The target is a DUF6980 domain-containing protein: MNKHCCRDMEDAITLDCDQHIDVLECPDVLVSYIPKFDEYGLIIHDGGSSSLEIRFCPWCGSKLPESKREAWFGRLEELGFDDPSEQNIPEEFESDAWYRNT

The starting antibody Fv, with each chain numbered sequentially: VH: EVQLVQSGAEVKKPGESLKISCKGSGYDFADRAVGWVRQMPGKGLEWMGDIDPEDSETTYSEKFKVQVTISADKSISTAYLQWSSLKASDTAMYYCARASNLSFVTGRKILAYWGQGTLVTVSS VL: DIVMTQTPLSLSVTPGQPASISCRSSQSLVDSDGSSYLHWYLQKPGQSPQLLIYKASKRLSGVPDRFSGSGSGTDFTLKISRVEAEDVGVYYCSQTLSDRYTFGQGTKVEIK

Structure prediction before any mutation:
Amino acid sequence: MNKHCCRDMEDAITLDCDQHIDVLECPDVLVSYIPKFDEYGLIIHDGGSSSLEIRFCPWCGSKLPESKREAWFGRLEELGFDDPSEQNIPEEFESDAWYRNT
Amino acid sequence: EVQLVQSGAEVKKPGESLKISCKGSGYDFADRAVGWVRQMPGKGLEWMGDIDPEDSETTYSEKFKVQVTISADKSISTAYLQWSSLKASDTAMYYCARASNLSFVTGRKILAYWGQGTLVTVSS
Amino acid sequence: DIVMTQTPLSLSVTPGQPASISCRSSQSLVDSDGSSYLHWYLQKPGQSPQLLIYKASKRLSGVPDRFSGSGSGTDFTLKISRVEAEDVGVYYCSQTLSDRYTFGQGTKVEIK
């Protein structure tokens, strides 16, 4: 069952590059999905891990969900975590679990 | 071709300092983390920590964080593991390994390329 | 830290016979991308560890297809369909779901 707006999006996100263990070296992987933020991006192949958030599917034209990145930080702050990168945050915040149960 | 070449074997006495090196080639050194792994004689593998050479951000195993210092000099493509005061229990093989990135989004890594190892012997 | 437990710790195999090694983690190794961040290494006598399998089931290029990995979550298996003399050494599972990597105790595989 597709989790995403169309087959082309799902294929792009799940593309497995058999020739490169290191995803930063695989030129065919173009789209990223970050489940904990419900965020879609275009990968910038500059040797790093940068991406540009996209708001519409480039194949089917569907509007994509807005990133939950700001909500993620806000929810953690409400729970007492004001520096999540240096704190031991609840495990559900490392996946989509923190928003699927609300 | 990705290669990691480590400095040669060391024989030291307790209380002496030591800095061993790991030189990476065949890739842009600053773009991938380097980890250090200890293997005591006849024992298994223990991850000690890693470093991102771009910004020198380090992560240490809790066991090793007060025992060693991990550093890097990206201008010469070299990572370092150092002790200020060696103990006999530091006698082990030490491997460096370069990470490969398994995920664009989470930055999960794997130690995919390994150096040849540096044998450190500490005895009185 | 995530504890990795291997069984058996030692395995003596007749050449040409199968071998199976289990690895269990103290917590799920599944990340938000649905992948299990469990990996398998072989350390042949006198050599550095070498990666065989990553993300539970993916063979690294150049690894013979007699090696296969399976499992998800907390229970994982490495299988060698027909053990050869060159397969002798210590096999380690490892997790990188956490920023604090851990290894299993190792499984020594030898020919009897």

All structures and binding effects described here are computed predictions, not laboratory measurements.

## Trial 1: R32T/N101H

Predicted affinity is lower with heavy-chain R32T/N101H. In the parent, Arg32 forms salt bridges with target Asp22 and Glu25, while the Asn101 backbone hydrogen-bonds to target Asp22 and Val23. The variant cannot be placed reliably, so the cause is uncertain, but removing a positive charge from this acidic patch is a plausible cost.

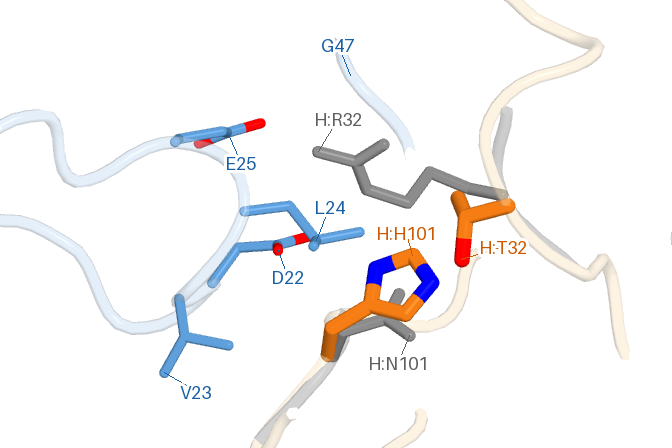
Heavy-chain R32T/N101H overlaid on the parent's pose, with old side chains gray, new ones orange, and target residues including Asp22, Val23 and Glu25 blue. Only one of the repeated predictions is pictured each time, with dashes for its possible hydrogen bonds; the text follows the consensus of the predictions, so the two can differ.

## Trial 2: R32I/N101Y

Heavy-chain R32I/N101Y underperforms in silico, again without a dependable binding geometry. Isoleucine might suit target Leu24, which both original residues touch, but like threonine it cannot replace the salt bridges. Neither trial separates that loss from the effect of a ring at position 101.

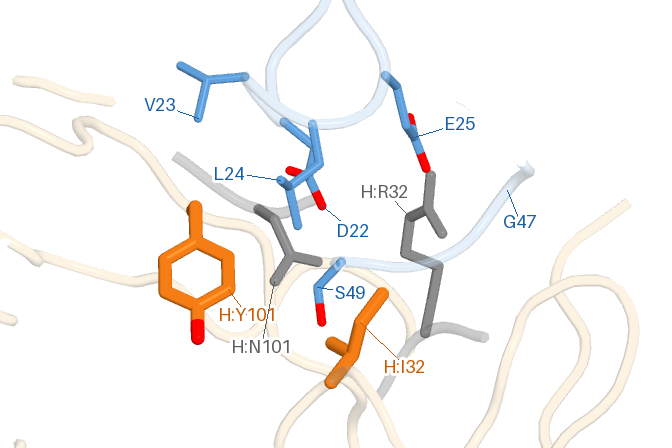
Heavy-chain R32I/N101Y near target Asp22, Val23, Leu24 and Glu25.

## Trial 3: S103I/S32I

Heavy-chain S103I with light-chain S32I leaves predicted affinity about the same, and the parent stays. Ser103 only grazes target Val23, and light-chain Ser32 has no consistent partner, so there is probably little to lose. Where the isoleucines sit is unresolved.

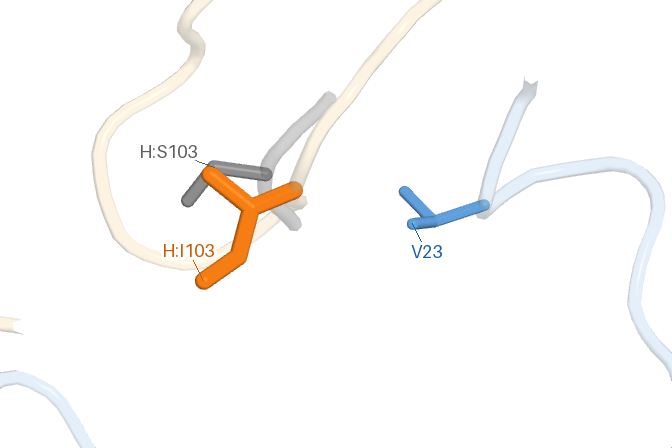
Heavy-chain S103I overlaid on the parent's pose beside target Val23.

## Trial 4: S100N/K58R

Combining heavy-chain S100N and light-chain K58R is computed to be unfavorable. Ser100 rests against target Asp22, and Lys58 pairs with target Asp16. Both replacements are larger, so crowding is possible, but there is no trustworthy model of the complex to check.

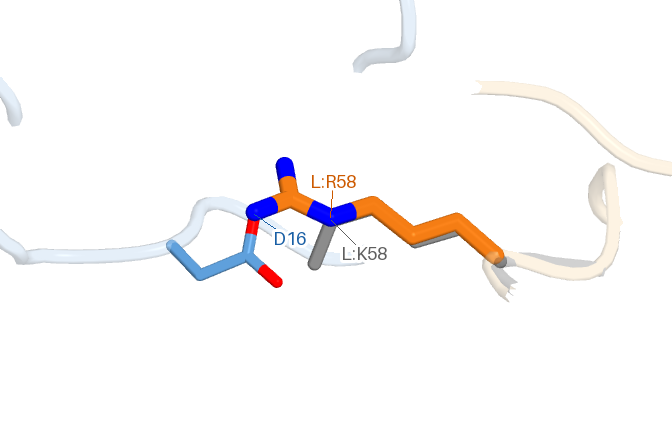
Light-chain K58R overlaid on the parent's pose beside target Asp16.

## Trial 5: V105A/L60K

Heavy-chain V105A with light-chain L60K is predicted to be tolerated, without a gain, and is not kept. Val105 skims target Tyr33, and alanine makes similarly faint contacts. Lys60 still lies against target Ile21, presumably using its hydrocarbon stem as leucine would. A salt bridge also appears between heavy-chain Glu57 and target Lys36.

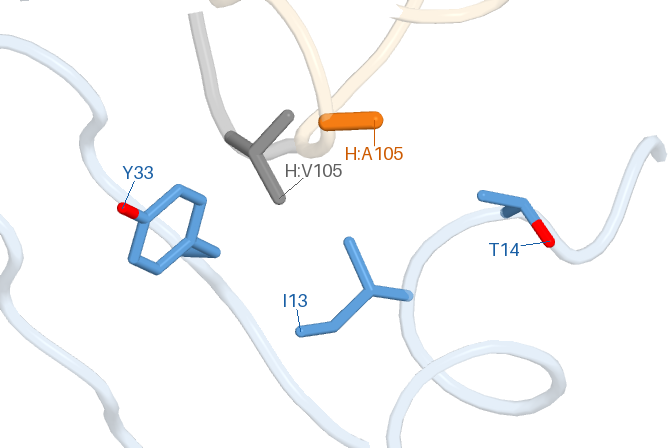
Heavy-chain V105A near target Ile13, Thr14 and Tyr33, with the parent overlaid on the new pose.

## Trial 6: S56F/F104W

Heavy-chain S56F/F104W comes out ahead in the prediction and becomes the parent. In CDR-H3, Phe104 sits among target Val23, Leu24, Val29 and Ile43. Tryptophan trades the Val29 contact for target Ser32 and Ser49 and hydrogen-bonds to the Val23 backbone, which a phenyl ring cannot do.

Heavy-chain Arg32 also gains a hydrogen bond to the target Gly47 backbone, and heavy-chain Val105 meets target Pro35. Phe56 has no stable contact here, making tryptophan the likelier contributor, though it is not tested alone.

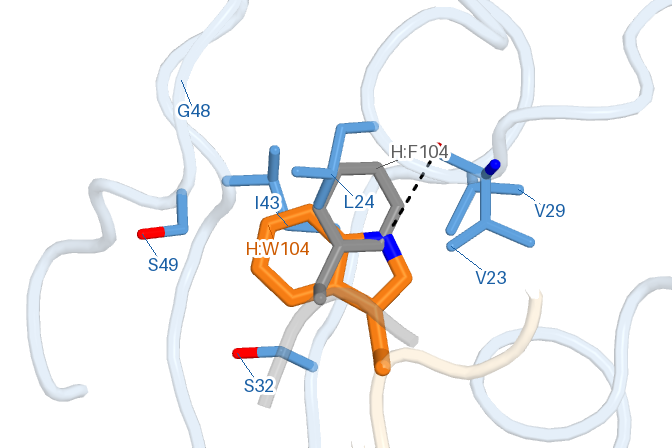
Heavy-chain F104W among target Val23, Leu24, Val29, Ser32, Ile43 and Ser49.

## Trial 7: N101I/T106P

Predicted affinity is higher with heavy-chain N101I/T106P, which is carried forward. Ile101 keeps the backbone hydrogen bonds to target Asp22 and Val23, and leans on Val23 instead of Leu24. Where Thr106 had no regular partner, proline meets target Pro35 and Ser95 and may stiffen CDR-H3.

The binder also shifts. Heavy-chain Asp31 now hydrogen-bonds to target Ser49 and heavy-chain Asp55 pairs with target Lys36, while the previous trial's new contacts from Arg32, Val105 and Trp104 to target Gly47, Pro35 and Ser49, respectively, disappear.

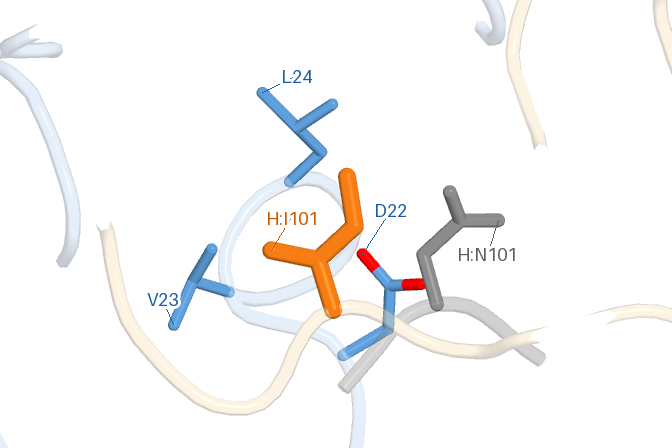
Heavy-chain N101I beside target Asp22, Val23 and Leu24.

## Trial 8: Y54L

The light-chain framework substitution Y54L is predicted to be damaging. Leucine still touches target Ile21, though perhaps less snugly than the flat ring. Light-chain Lys58 gains contacts with target Cys17 and Asp18, but heavy-chain Asp55 and Glu57 lose their salt bridges to target Lys36, and heavy-chain Phe56 leaves target Ser85. The tyrosine may therefore help orient the whole Fv.

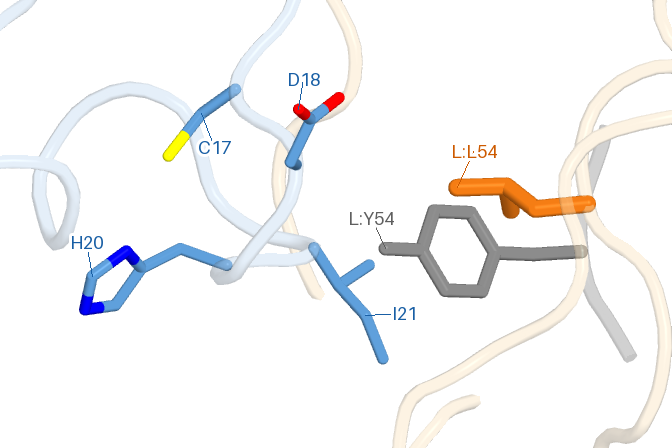
Light-chain Y54L near target Cys17, Asp18, His20 and Ile21.

## Trial 9: D99L

Light-chain D99L comes out level in the prediction and is not retained. Asp99, in CDR-L3, lies close to the like charges of target Glu91 and Glu94. Leucine removes that apparent repulsion but hardly reaches either residue, so it seems to offer little attraction in return.

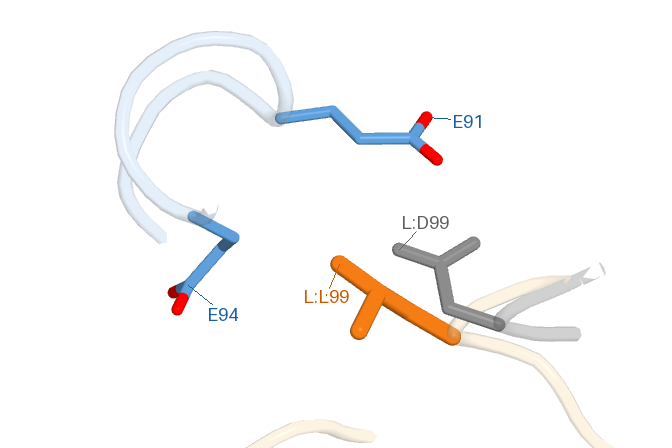
Light-chain D99L beside target Glu91 and Glu94.

## Trial 10: F56S/R98K

Heavy-chain F56S/R98K comes out behind in the prediction. Serine gives up the contact with target Ser85, and lysine only brushes target Asp22, where arginine made a salt bridge. Heavy-chain Asp31 and Arg32 also lose their contacts with target Ser49 and Leu24, respectively. Arginine's reach may matter beyond its charge, although either substitution could be responsible.

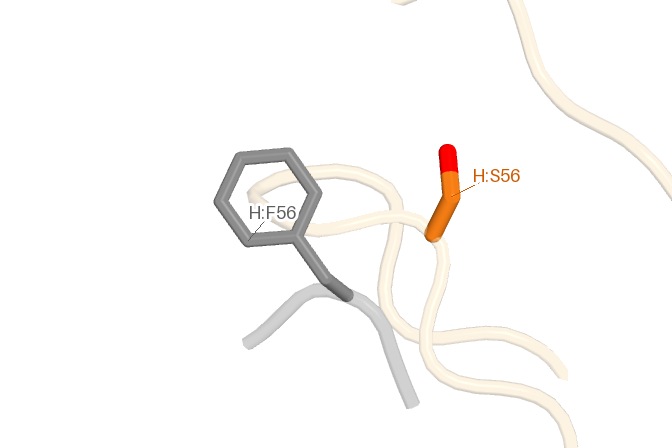
Heavy-chain F56S with the parent overlaid on the new pose and no target residue close enough to draw.

## Trial 11: S100V

On its own, heavy-chain S100V lowers predicted affinity. Valine contacts target Ile21 and Asp22 just as serine does, but neighboring Ile101 loses its backbone hydrogen bond to Asp22, and heavy-chain Pro106 leaves target Pro35 and Ser95. The branched side chain probably displaces CDR-H3, and new contacts elsewhere, such as heavy-chain Val105 with target Ile13, apparently fail to compensate.

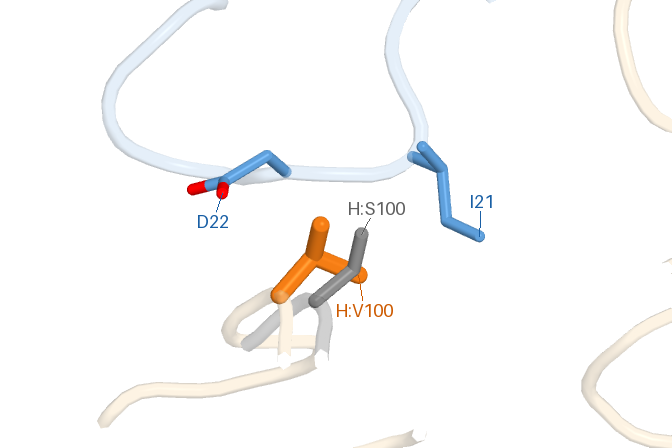
Heavy-chain S100V beside target Ile21 and Asp22.

## Trial 12: E57G

Heavy-chain E57G outperforms the parent in silico and replaces it. Glu57, in CDR-H2, forms a salt bridge with target Lys36 but also presses against negatively charged target Glu94. Glycine gives up the bridge and scarcely contacts Glu94, while heavy-chain Trp104 gains target Ile34. Relief from repulsion, perhaps with added backbone freedom, seems to outweigh the lost ion pair.

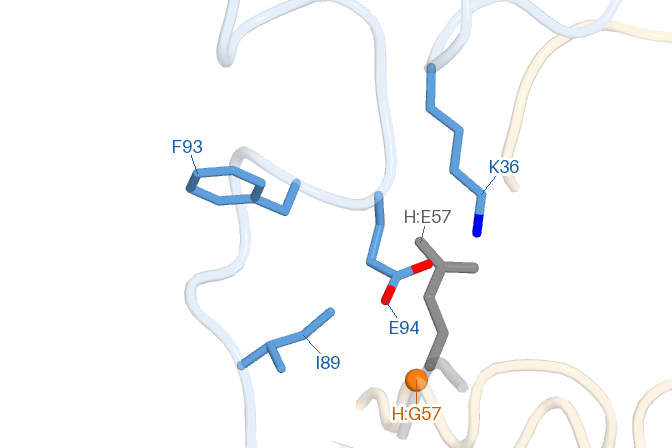
Heavy-chain E57G near target Lys36, Ile89, Phe93 and Glu94.

## Trial 13: D52N/I110V

Heavy-chain D52N/I110V is computed to be favorable and becomes the parent. Asp52 has no persistent contact, while asparagine lightly touches target Lys36 and Glu94. Val110 preserves isoleucine's packing against target Ile21. Less negative charge near Glu94 may help, but the contacts change too little to settle which substitution matters.

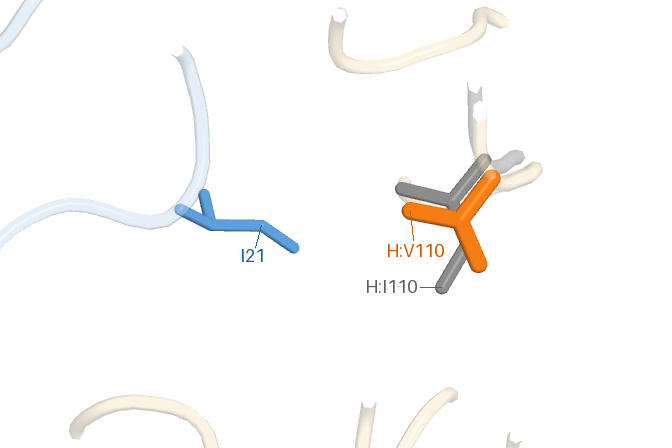
Heavy-chain I110V beside target Ile21.

## Trial 14: Y101T

With light-chain Y101T, predicted affinity is lower. Neither residue consistently reaches the target, so the contacts do not explain the result. An aromatic in this part of CDR-L3 could support neighboring loops or the pairing of the chains.

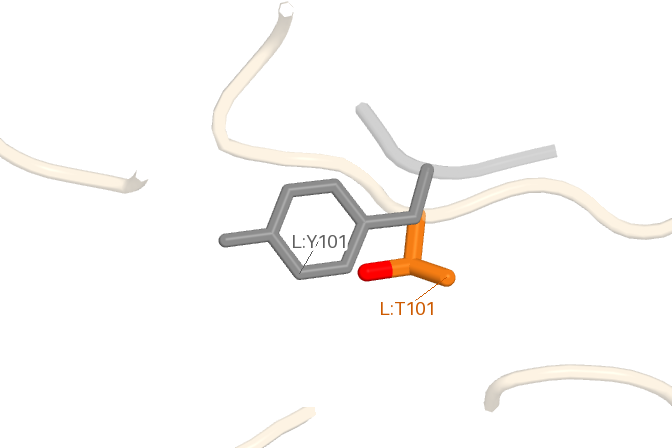
Light-chain Y101T, with no target residue close enough to draw.

## Trial 15: T58Y/W104F

Heavy-chain T58Y/W104F comes out far behind in the prediction. Tyr58 exchanges threonine's contact with target Asn88 for packing and hydrogen bonds along target Ser85, Glu86 and Gln87, plus a backbone hydrogen bond to Glu94. The parent's Trp104 by now hydrogen-bonds to the target Val31 backbone. Phenylalanine loses that bond and contact with target Ile13, Ile34 and Ile43, while picking up Val29. These losses plausibly dominate, though Tyr58 may carry its own cost.

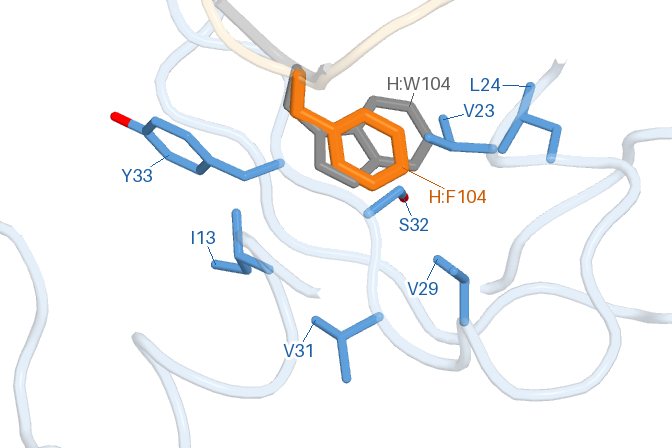
Heavy-chain W104F among target Ile13, Val23, Leu24, Val29, Val31 and Ser32.

## Trial 16: I101L/P106T

Heavy-chain I101L/P106T is predicted to be severely damaging. Leu101 retains isoleucine's contacts with target Asp22 and Val23, but Thr106 lets go of target Pro35 and Ser95, and heavy-chain Trp104 loses its hydrogen bond to target Val31. CDR-H2 gains contacts, including heavy-chain Phe56 with target Phe73, without rescuing the design. Proline may hold CDR-H3 in shape, although altered branching at position 101 could also contribute.

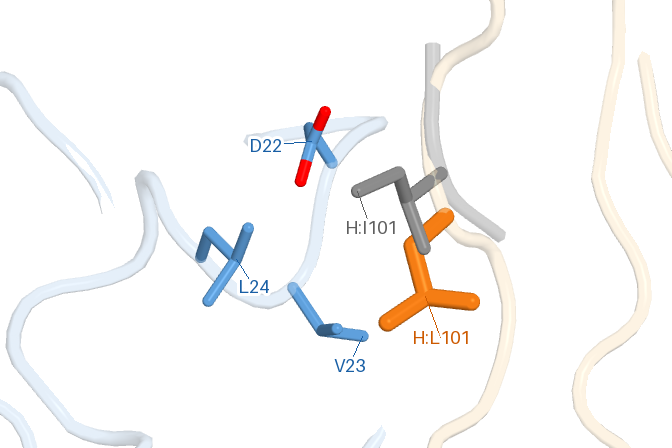
Heavy-chain I101L beside target Asp22, Val23 and Leu24.

## Trial 17: W104F/K58R

Pairing heavy-chain W104F with light-chain K58R gives much lower predicted affinity. Phenylalanine keeps most of the hydrophobic contacts but loses target Ile34 and the Val31 hydrogen bond, and heavy-chain Pro106 slips off target Ser95. Lys58 forms salt bridges with target Asp16 and Asp18, whereas arginine keeps only the former. Both W104F variants suffer heavily, which points toward the tryptophan, but K58R has also appeared in an unfavorable pair before.

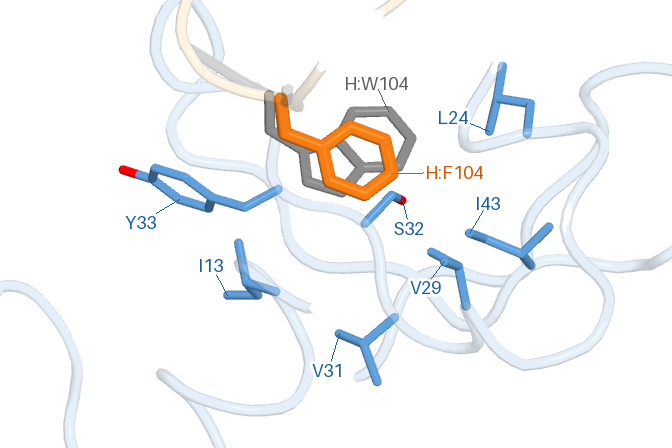
Heavy-chain W104F near target Ile13, Leu24, Val29, Val31, Ser32 and Ile43.

## What this target wants

The best design, from trial 13, is: VH: EVQLVQSGAEVKKPGESLKISCKGSGYDFADRAVGWVRQMPGKGLEWMGDINPEDFGTTYSEKFKVQVTISADKSISTAYLQWSSLKASDTAMYYCARASILSWVPGRKVLAYWGQGTLVTVSS VL: DIVMTQTPLSLSVTPGQPASISCRSSQSLVDSDGSSYLHWYLQKPGQSPQLLIYKASKRLSGVPDRFSGSGSGTDFTLKISRVEAEDVGVYYCSQTLSDRYTFGQGTKVEIK

It carries heavy-chain D52N/S56F/E57G/N101I/F104W/T106P/I110V with an unchanged light chain. Its predicted affinity is far higher than that of the starting design, and the interface is modelled with moderate confidence.

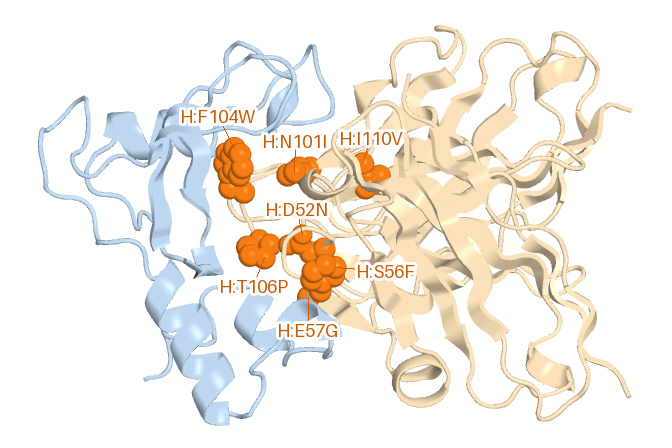
The final complex, with the target pale blue, the binder pale orange, and side chains that differ from the start as orange spheres.

The predictions favor an interface built around heavy-chain CDR-H3. Tryptophan at 104 covers the hydrophobic patch formed by target Ile13, Val23, Leu24, Ile34 and Ile43 while donating a hydrogen bond to the target backbone. Ile101 and Pro106 are favored as a pair, and a small serine at 100 appears to preserve the neighboring backbone bonding.

Around this core, the modelled interface matches target acids with basic side chains: heavy-chain Arg32 and Arg98 at Asp22, light-chain Lys55 and Lys58 at the Asp16 and Asp18 patch, and light-chain Arg100 at Glu91. Target Ile21 takes nonpolar packing from light-chain Tyr54 and Leu60 and heavy-chain Val110. Heavy-chain Glu54 and Asp55 pair with target Lys36, while uncharged residues are favored near target Glu94, at heavy-chain 57 and possibly 52.

The predictions argue against enlarging heavy-chain Ser100 or trading away the rings of light-chain Tyr54 and Tyr101. On the evidence of paired substitutions, they also disfavor replacing heavy-chain Trp104, Pro106, Arg32 or Arg98, and caution against treating lysine and arginine as interchangeable.